The starting design is a 94-residue helical minibinder set against a DUF1817 domain-containing protein from Cyanobacteriota. Every structure and change in binding described here is predicted, not measured.

Target sequence: MSAEYQLFLATIIEPLQALQIVSRGFELEWVDEPNGPCLFGSGMLVGSNQGIEFQSIIEEEFGFVPNITIWFRLNWDADFEKADRIMIRVTIELLRQISKDAVLLFNYDSTVLQRLGGNLLLNDAFNPWITDLLPEVTLPYEIRNLPSL

Starting design: MSLREEAKKLLEEVLSKEELNDELAKETIELVGEVAQEAFGPDPELQDWVERAKELPAEIKRDFLRKAKESIDIADRESFFYHVKTMLRRAVRQ

A model of the two together, with the target as the first chain:
């Protein structure tokens, strides 16, 4: 079973434009994949698509319509600590550049963070927040319990 | 024909009618669960949720089936498993 995170964003920016925002400065390199260009580093593949899939669930649970998804897929042999750090840094940069509603899920189930109406909440159930990733969050935030979908 | 293609056909058929055929809906929910379990093999929690979803009100079953149809057309194998599992959990929690 692979680990996958999904960042849903309410933006009119195209999927590839979103990847271009984070294509430099995050130890990721462009790679060609069957469904289009992706970024790769530390055993993690980063891609993007139009936000059509899962859109109904995001709208029902979080109240916004996701227009794009940035997904993070970690291999079995990934350096998970480094990959998680890069994933969070990428997410925060996208949130900084795109000031719209967003939610980051783990495996379409658990909320890692959400930003609704400008309020960024980090889920206290995502243990890496507590152990070492809070310094990567360079935007104002609060920590709360966020239930599974 | 694969289970995935069979599931797509049943989803089209059951959703084509204004009134939901309950027997076909239950059969389709079961098959959708089987397709989802192709990703990582049998998942007892997902299967429990499948069994519970079959007994839900028709409106809730139709909503699940509509979302499953949307997902099966665009999600890859692993994503479909997680989509179905989350959609079933939400349906049975209502």
């Amino acid at each position: 079973m692979s680990a996958e995170y999904q960042l849903f964003l309410a933006t009119i920016i195209e999927p590839l434009q979103a990847l271009q925002i984070v294509s430099r400065g995050f130890e990721l390199e462009w790679v060609d994949e069957p469904n289009g260009p992706c970024l790769f580093g530390s055993g993690m593949l980063v891609g993007s698509n139009q936000g059509i899939e899962f859109q109904s669930i995001i709208e029902e649970e979080f109240g916004f319509v996701p227009n794009i998804t940035i997904w993070f897929r970690l291999n079995w042999d990934a350096d998970f600590e480094k990959a998680d750090r890069i994933m969070i840094r990428v997410t925060i940069e996208l949130l900084r550049q795109i000031s719209k509603d967003a939610v980051l899920l783990f495996n379409y189930d658990s909320t890692v963070l959400q930003r609704l109406g400008g309020n960024l909440l980090l889920n206290d159930a995502f243990n890496p927040w507590i152990t070492d990733l809070l310094p990567e969050v360079t935007l104002p935030y609060e920590i709360r319990n966020l239930p599974s979908l | 024909m694969s289970l995935r293609e069979e599931a797509k056909k049943l989803l089209e058929e059951v959703l084509s009618k204004e009134e939901l055929n309950d027997e076909l809906a239950k059969e389709t929910i079961e098959l959708v669960g089987e397709v989802a379990q192709e990703a990582f093999g049998p998942d007892p929690e997902l299967q429990d949720w499948v069994e519970r979803a079959k007994e839900l009100p028709a409106e809730i079953k139709r909503d699940f089936l509509r979302k499953a149809k949307e997902s099966i057309d665009i999600a890859d194998r692993e994503s479909f498993f997680y989509h179905v599992k989350t959609m079933l959990r939400r349906a049975v929690r209502q």

The binder docks through helix 4, helix 5 and the loop between them. On helix 5, S79, Y82, H83 and T86 gather around target Y108, the last two also touching target F54, while M87 rests on target I57. Binder K67 and R90 lie against that isoleucine too and pair with target E60, and R90 also reaches target E61 and L149. Other salt bridges join binder R89 to target D109 and binder D76 to target R73.

D76N: essentially no change in predicted binding. This loop residue gives up its salt bridge with target R73 but still lies against the arginine, and binder S79 gains a hydrogen bond to target E4. Either the charge pair is worth little or the new bond offsets its loss. The starting design remains the running best.

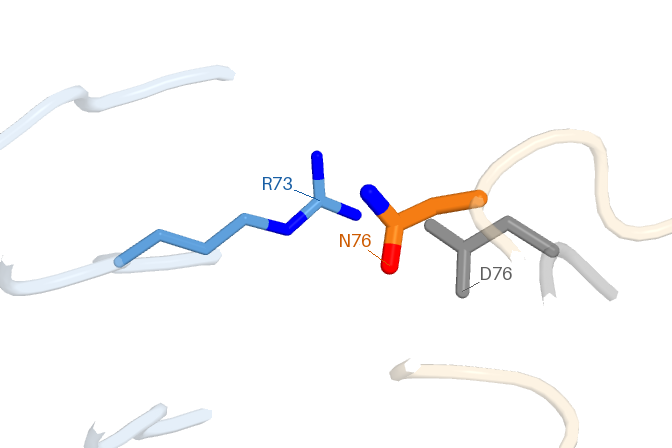
D76N beside target R73, with the old side chain in gray, the new one in orange and the target's residues in blue. Only one of the repeated predictions is pictured each time, with dashes for its possible hydrogen bonds; the description keeps to bonds found in a majority of the models.

Relative to the running best, I74V makes the design a better predicted binder. In the same loop, isoleucine touches target I52 and E53, whereas valine touches only E53. The smaller side chain may let the loop settle more comfortably, though the contacts alone don't explain the gain. I74V is carried forward.

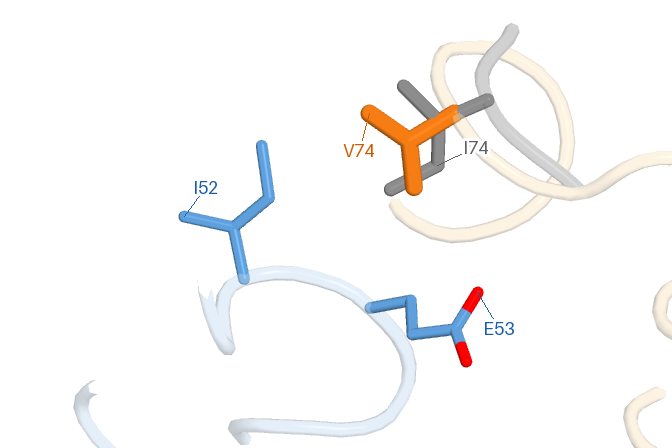
I74V with target I52 and E53.

The computed verdict on Y82K+M87W+R90Y is greatly reduced binding. The mutant has no reliable docked position, so only the old contacts can guide us. Binder Y82 lies on target N107 and Y108, and binder M87 and R90 share target I57. Tyrosine cannot reproduce the arginine's salt bridges with target E60 and E61, and tryptophan may crowd the site, but the blame can't be divided.

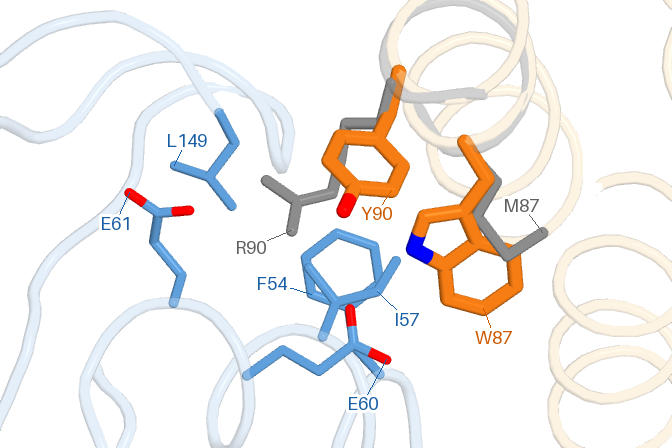
R90Y and M87W laid onto the earlier design's pose, with target F54, I57, E60, E61 and L149.

As far as predicted binding goes, K67G+V74L+R89L is severely detrimental. Again no convincing complex emerges. The replacements remove the positive partners of target E60 and D109 and enlarge the loop residue beside target E53. Lost charge pairing is a plausible cause, and glycine may also loosen helix 4.

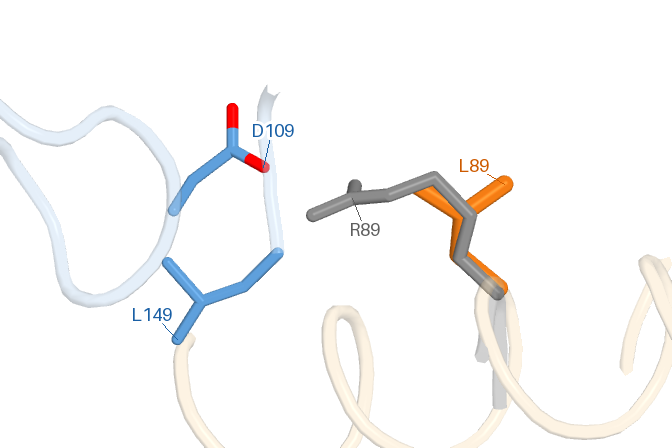
R89L superimposed on the earlier design's pose, with target D109 and L149.

H83I+T86Y+R90L: a far worse binder in the prediction, and one whose placement is uncertain. In the running best, H83 sits among target E53, F54 and Y108, and T86 hydrogen bonds to the backbone of target Y108. Tyrosine is probably too long to make that bond, while isoleucine and leucine offer nothing polar to the nearby target glutamates. Any of these could matter.

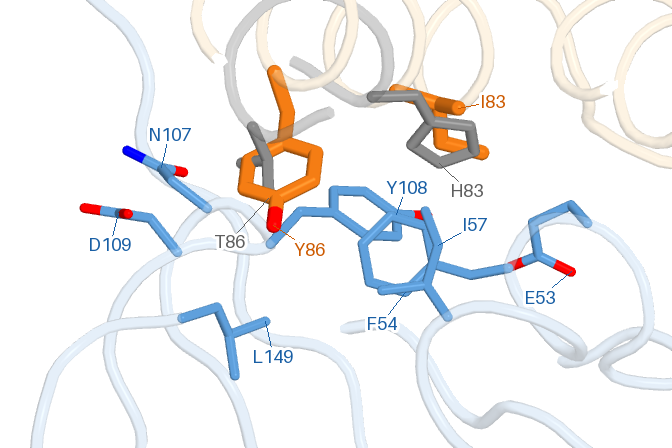
T86Y and H83I near target E53, F54, N107 and Y108.

Compared with the running best, A75V+R90Q+R93Q is expected to give a much poorer binder. Binder A75 and R93 only graze target E53 and L149, respectively, so suspicion falls mainly on R90Q, which removes the charge facing target E60 and E61. That remains an inference, since the replacements come together and the mutant's docking is unresolved.

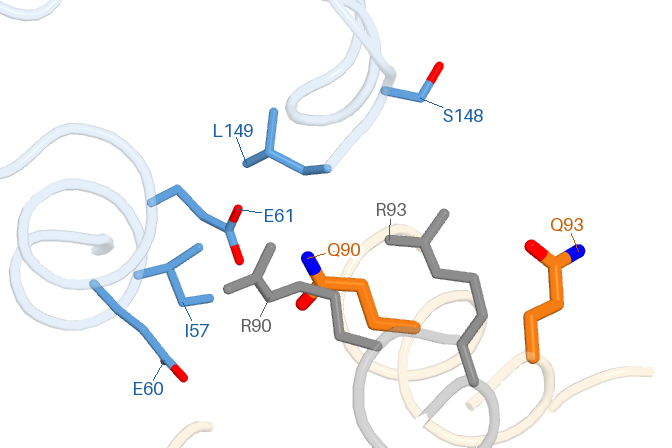
R90Q and R93Q with target I57, E60, E61, S148 and L149.

The verdict on K67R is reduced predicted binding. On helix 4, the lysine lies against target S56 and I57 and pairs with target E60. Arginine keeps the salt bridge and the isoleucine contact, and it hydrogen bonds to the serine. Nothing there obviously accounts for the loss, so even a conservative replacement needs checking. The I74V design remains the running best.

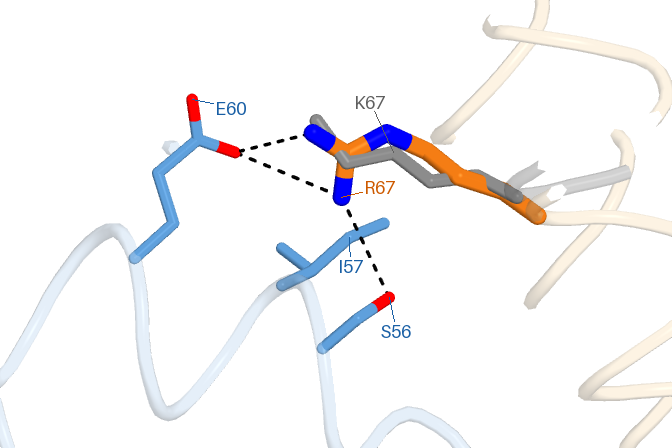
K67R beside target S56, I57 and E60.

For modelled binding, S79V+H83V+T86K is highly detrimental, and the mutant finds no dependable seat. All three original residues on helix 5 contact target Y108. The valines remove hydrogen-bonding groups around it, and lysine puts a long, charged chain where a compact threonine meets the target backbone. This patch may need a close polar fit, although no single replacement is isolated.

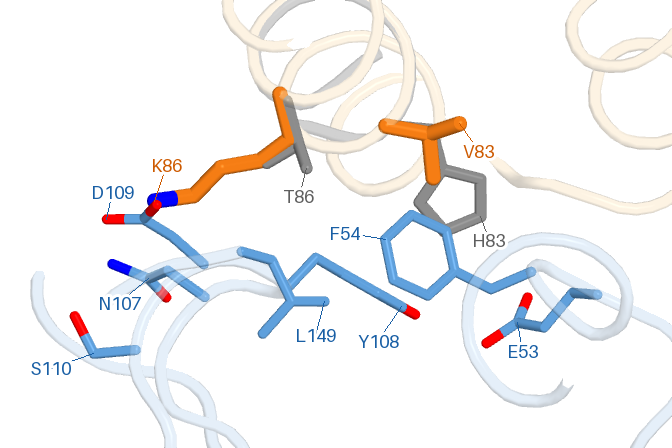
T86K and H83V laid onto the earlier design's pose, near target E53, F54, Y108 and D109.

H83Q: a better predicted binder. Histidine simply rests against target E53, F54 and Y108. Glutamine stays against both aromatic residues and adds hydrogen bonds to target E53 and Y108, probably because its flexible amide reaches partners that the rigid ring cannot. The backbone of binder A75 also bonds to target E53, and binder M87 now meets target F54. H83Q joins I74V in the running best.

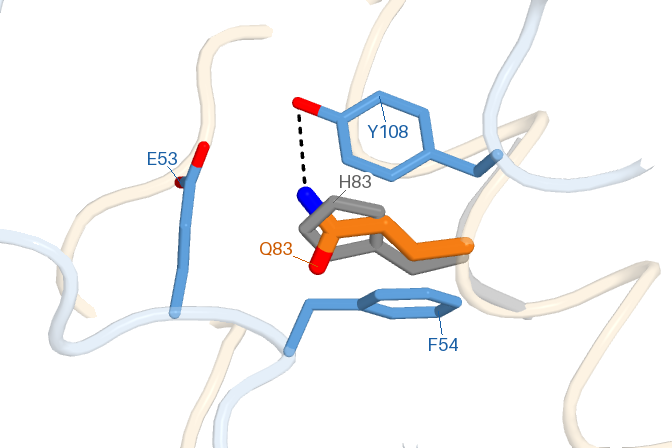
H83Q among target E53, F54 and Y108.

Relative to the running best, S79I is predicted to make a far poorer binder. The serine, early in helix 5, hydrogen bonds to target E4 and tucks against target Y108. With isoleucine, the complex can't be modelled with any certainty. The missing hydroxyl, the added branched bulk or both may be responsible.

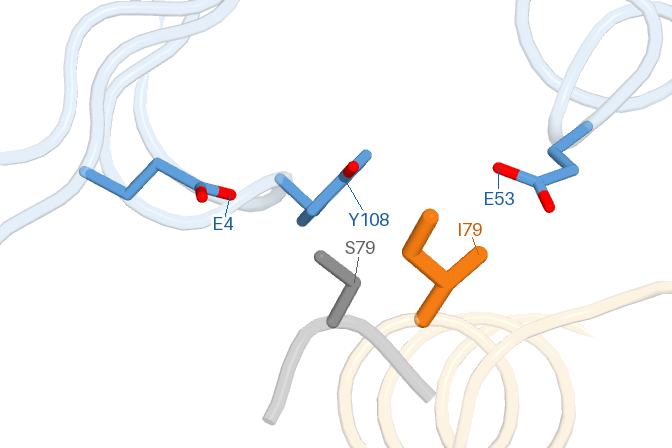
S79I with target E4, E53 and Y108.

The computed verdict on D63H is sharply reduced binding. The aspartate on helix 4 sits near target E60, an apparent repulsion. Histidine makes no lasting contact with the target, and farther along the helix, binder K67 stops packing against target S56 and I57 while binder E70 loses its hydrogen bond to target S56. Perhaps the aspartate helps position the helix, which would outweigh the cost of neighboring like charges.

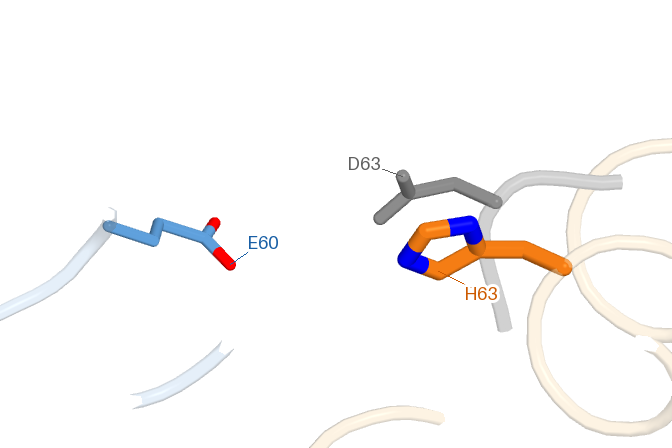
D63H and target E60.

As far as predicted binding goes, K67Y+D76N+Y82N is beneficial. Binder Y67 spreads across target S56, I57 and E60, exchanging the salt bridge to that glutamate for a hydrogen bond, and binder S71 gains a bond to the backbone of target F54. Binder position 76 only brushes target R73 before and after, while binder N82 keeps target N107 but lets go of target Y108. A better-seated helix 4 is a reasonable explanation, though the tyrosine is never tested alone. All three replacements enter the running best.

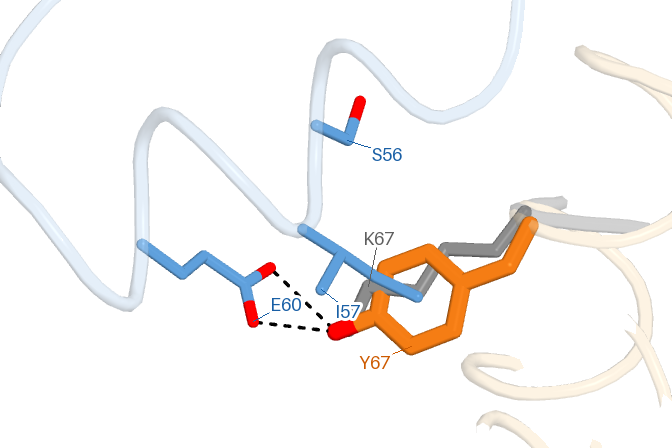
K67Y against target S56, I57 and E60.

Q83M: a much worse binder by prediction, with no trustworthy bound arrangement. Methionine is about as long as glutamine but lacks the amide that bonds to target E53 and Y108. This suggests that filling the space is not enough and that the position needs polar chemistry.

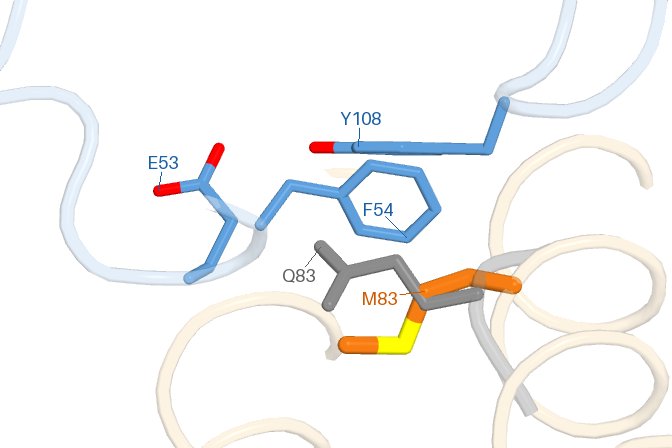
Q83M with target E53, F54 and Y108.

Against the running best, E6R+D48E+V92L makes the design a better computed binder. These positions lie on helices 1, 3 and 5, and none holds a contact with the target before or after. At the interface, binder M87 merely loses touch with target F54, so the contacts don't explain the gain. An effect on the binder's own fold or overall charge is possible. All three are kept.

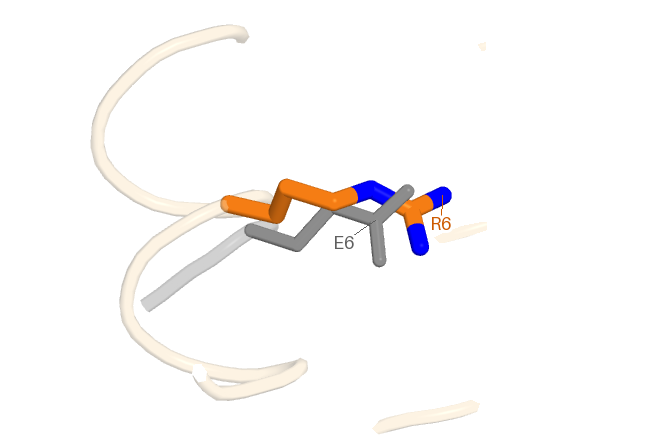
E6R, with no target residue close enough to be drawn.

The verdict on K69L+S79T+Q83M is a large predicted drop in binding. Binder position 69 stays out of the interface, and binder T79 hydrogen bonds to target E4 and R73. Binder M83 fits among target E53, F54 and Y108 but loses the glutamine's hydrogen bonds. Binder E78 gains a bond to target S2, M87 shifts from target I57 to F54, and R90 stops packing against target E61. Since Q83M does badly alone, it is the likeliest cause, and the mutant is dropped.

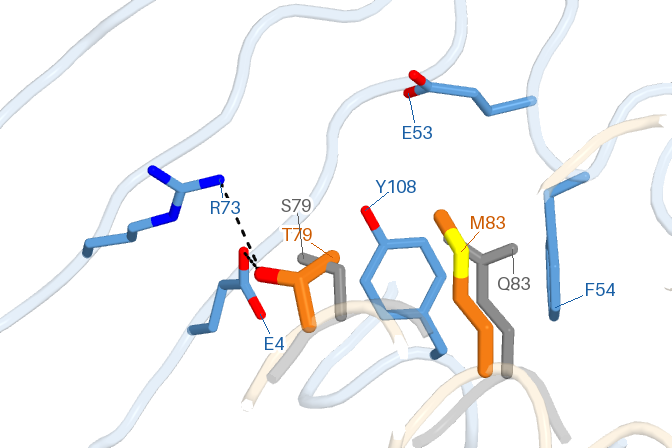
S79T and Q83M with target E4, E53, F54, R73 and Y108.

The overall best is E6R+D48E+K67Y+I74V+D76N+Y82N+H83Q+V92L, which has a confidently modelled interface and is predicted to bind far better than the start.

Final design: MSLRERAKKLLEEVLSKEELNDELAKETIELVGEVAQEAFGPDPELQEWVERAKELPAEIKRDFLRYAKESIDVANRESFFNQVKTMLRRALRQ

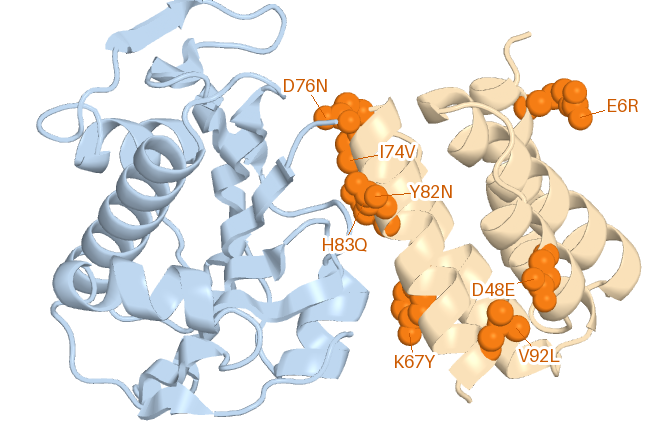
The final complex, with the target in pale blue, the binder in pale orange and the side chains that differ from the start as orange spheres.

The predictions favor a binder that meets target E53, F54 and Y108 with closely fitting polar side chains on helix 5. The clearest preferences are glutamine at binder position 83 and serine over isoleucine at 79, facing target E4. Binder T86 bonds to the target backbone, M87 covers target I57, and R89 and R90 answer the charges of target D109, E60 and E61. These four look worth keeping, though they are only ever replaced in combination.

On helix 4, the favored design presents Y67 to target S56, I57 and E60, supported by polar contacts from binder R66, E70 and S71. In the binder's loop, valine is preferred to isoleucine at 74, and the charge at 76 appears dispensable. The predictions argue against hydrophobic replacements at binder positions 79 and 83, arginine at 67, histidine in place of D63, and combinations that enlarge T86 or strip the charge from R89 or R90.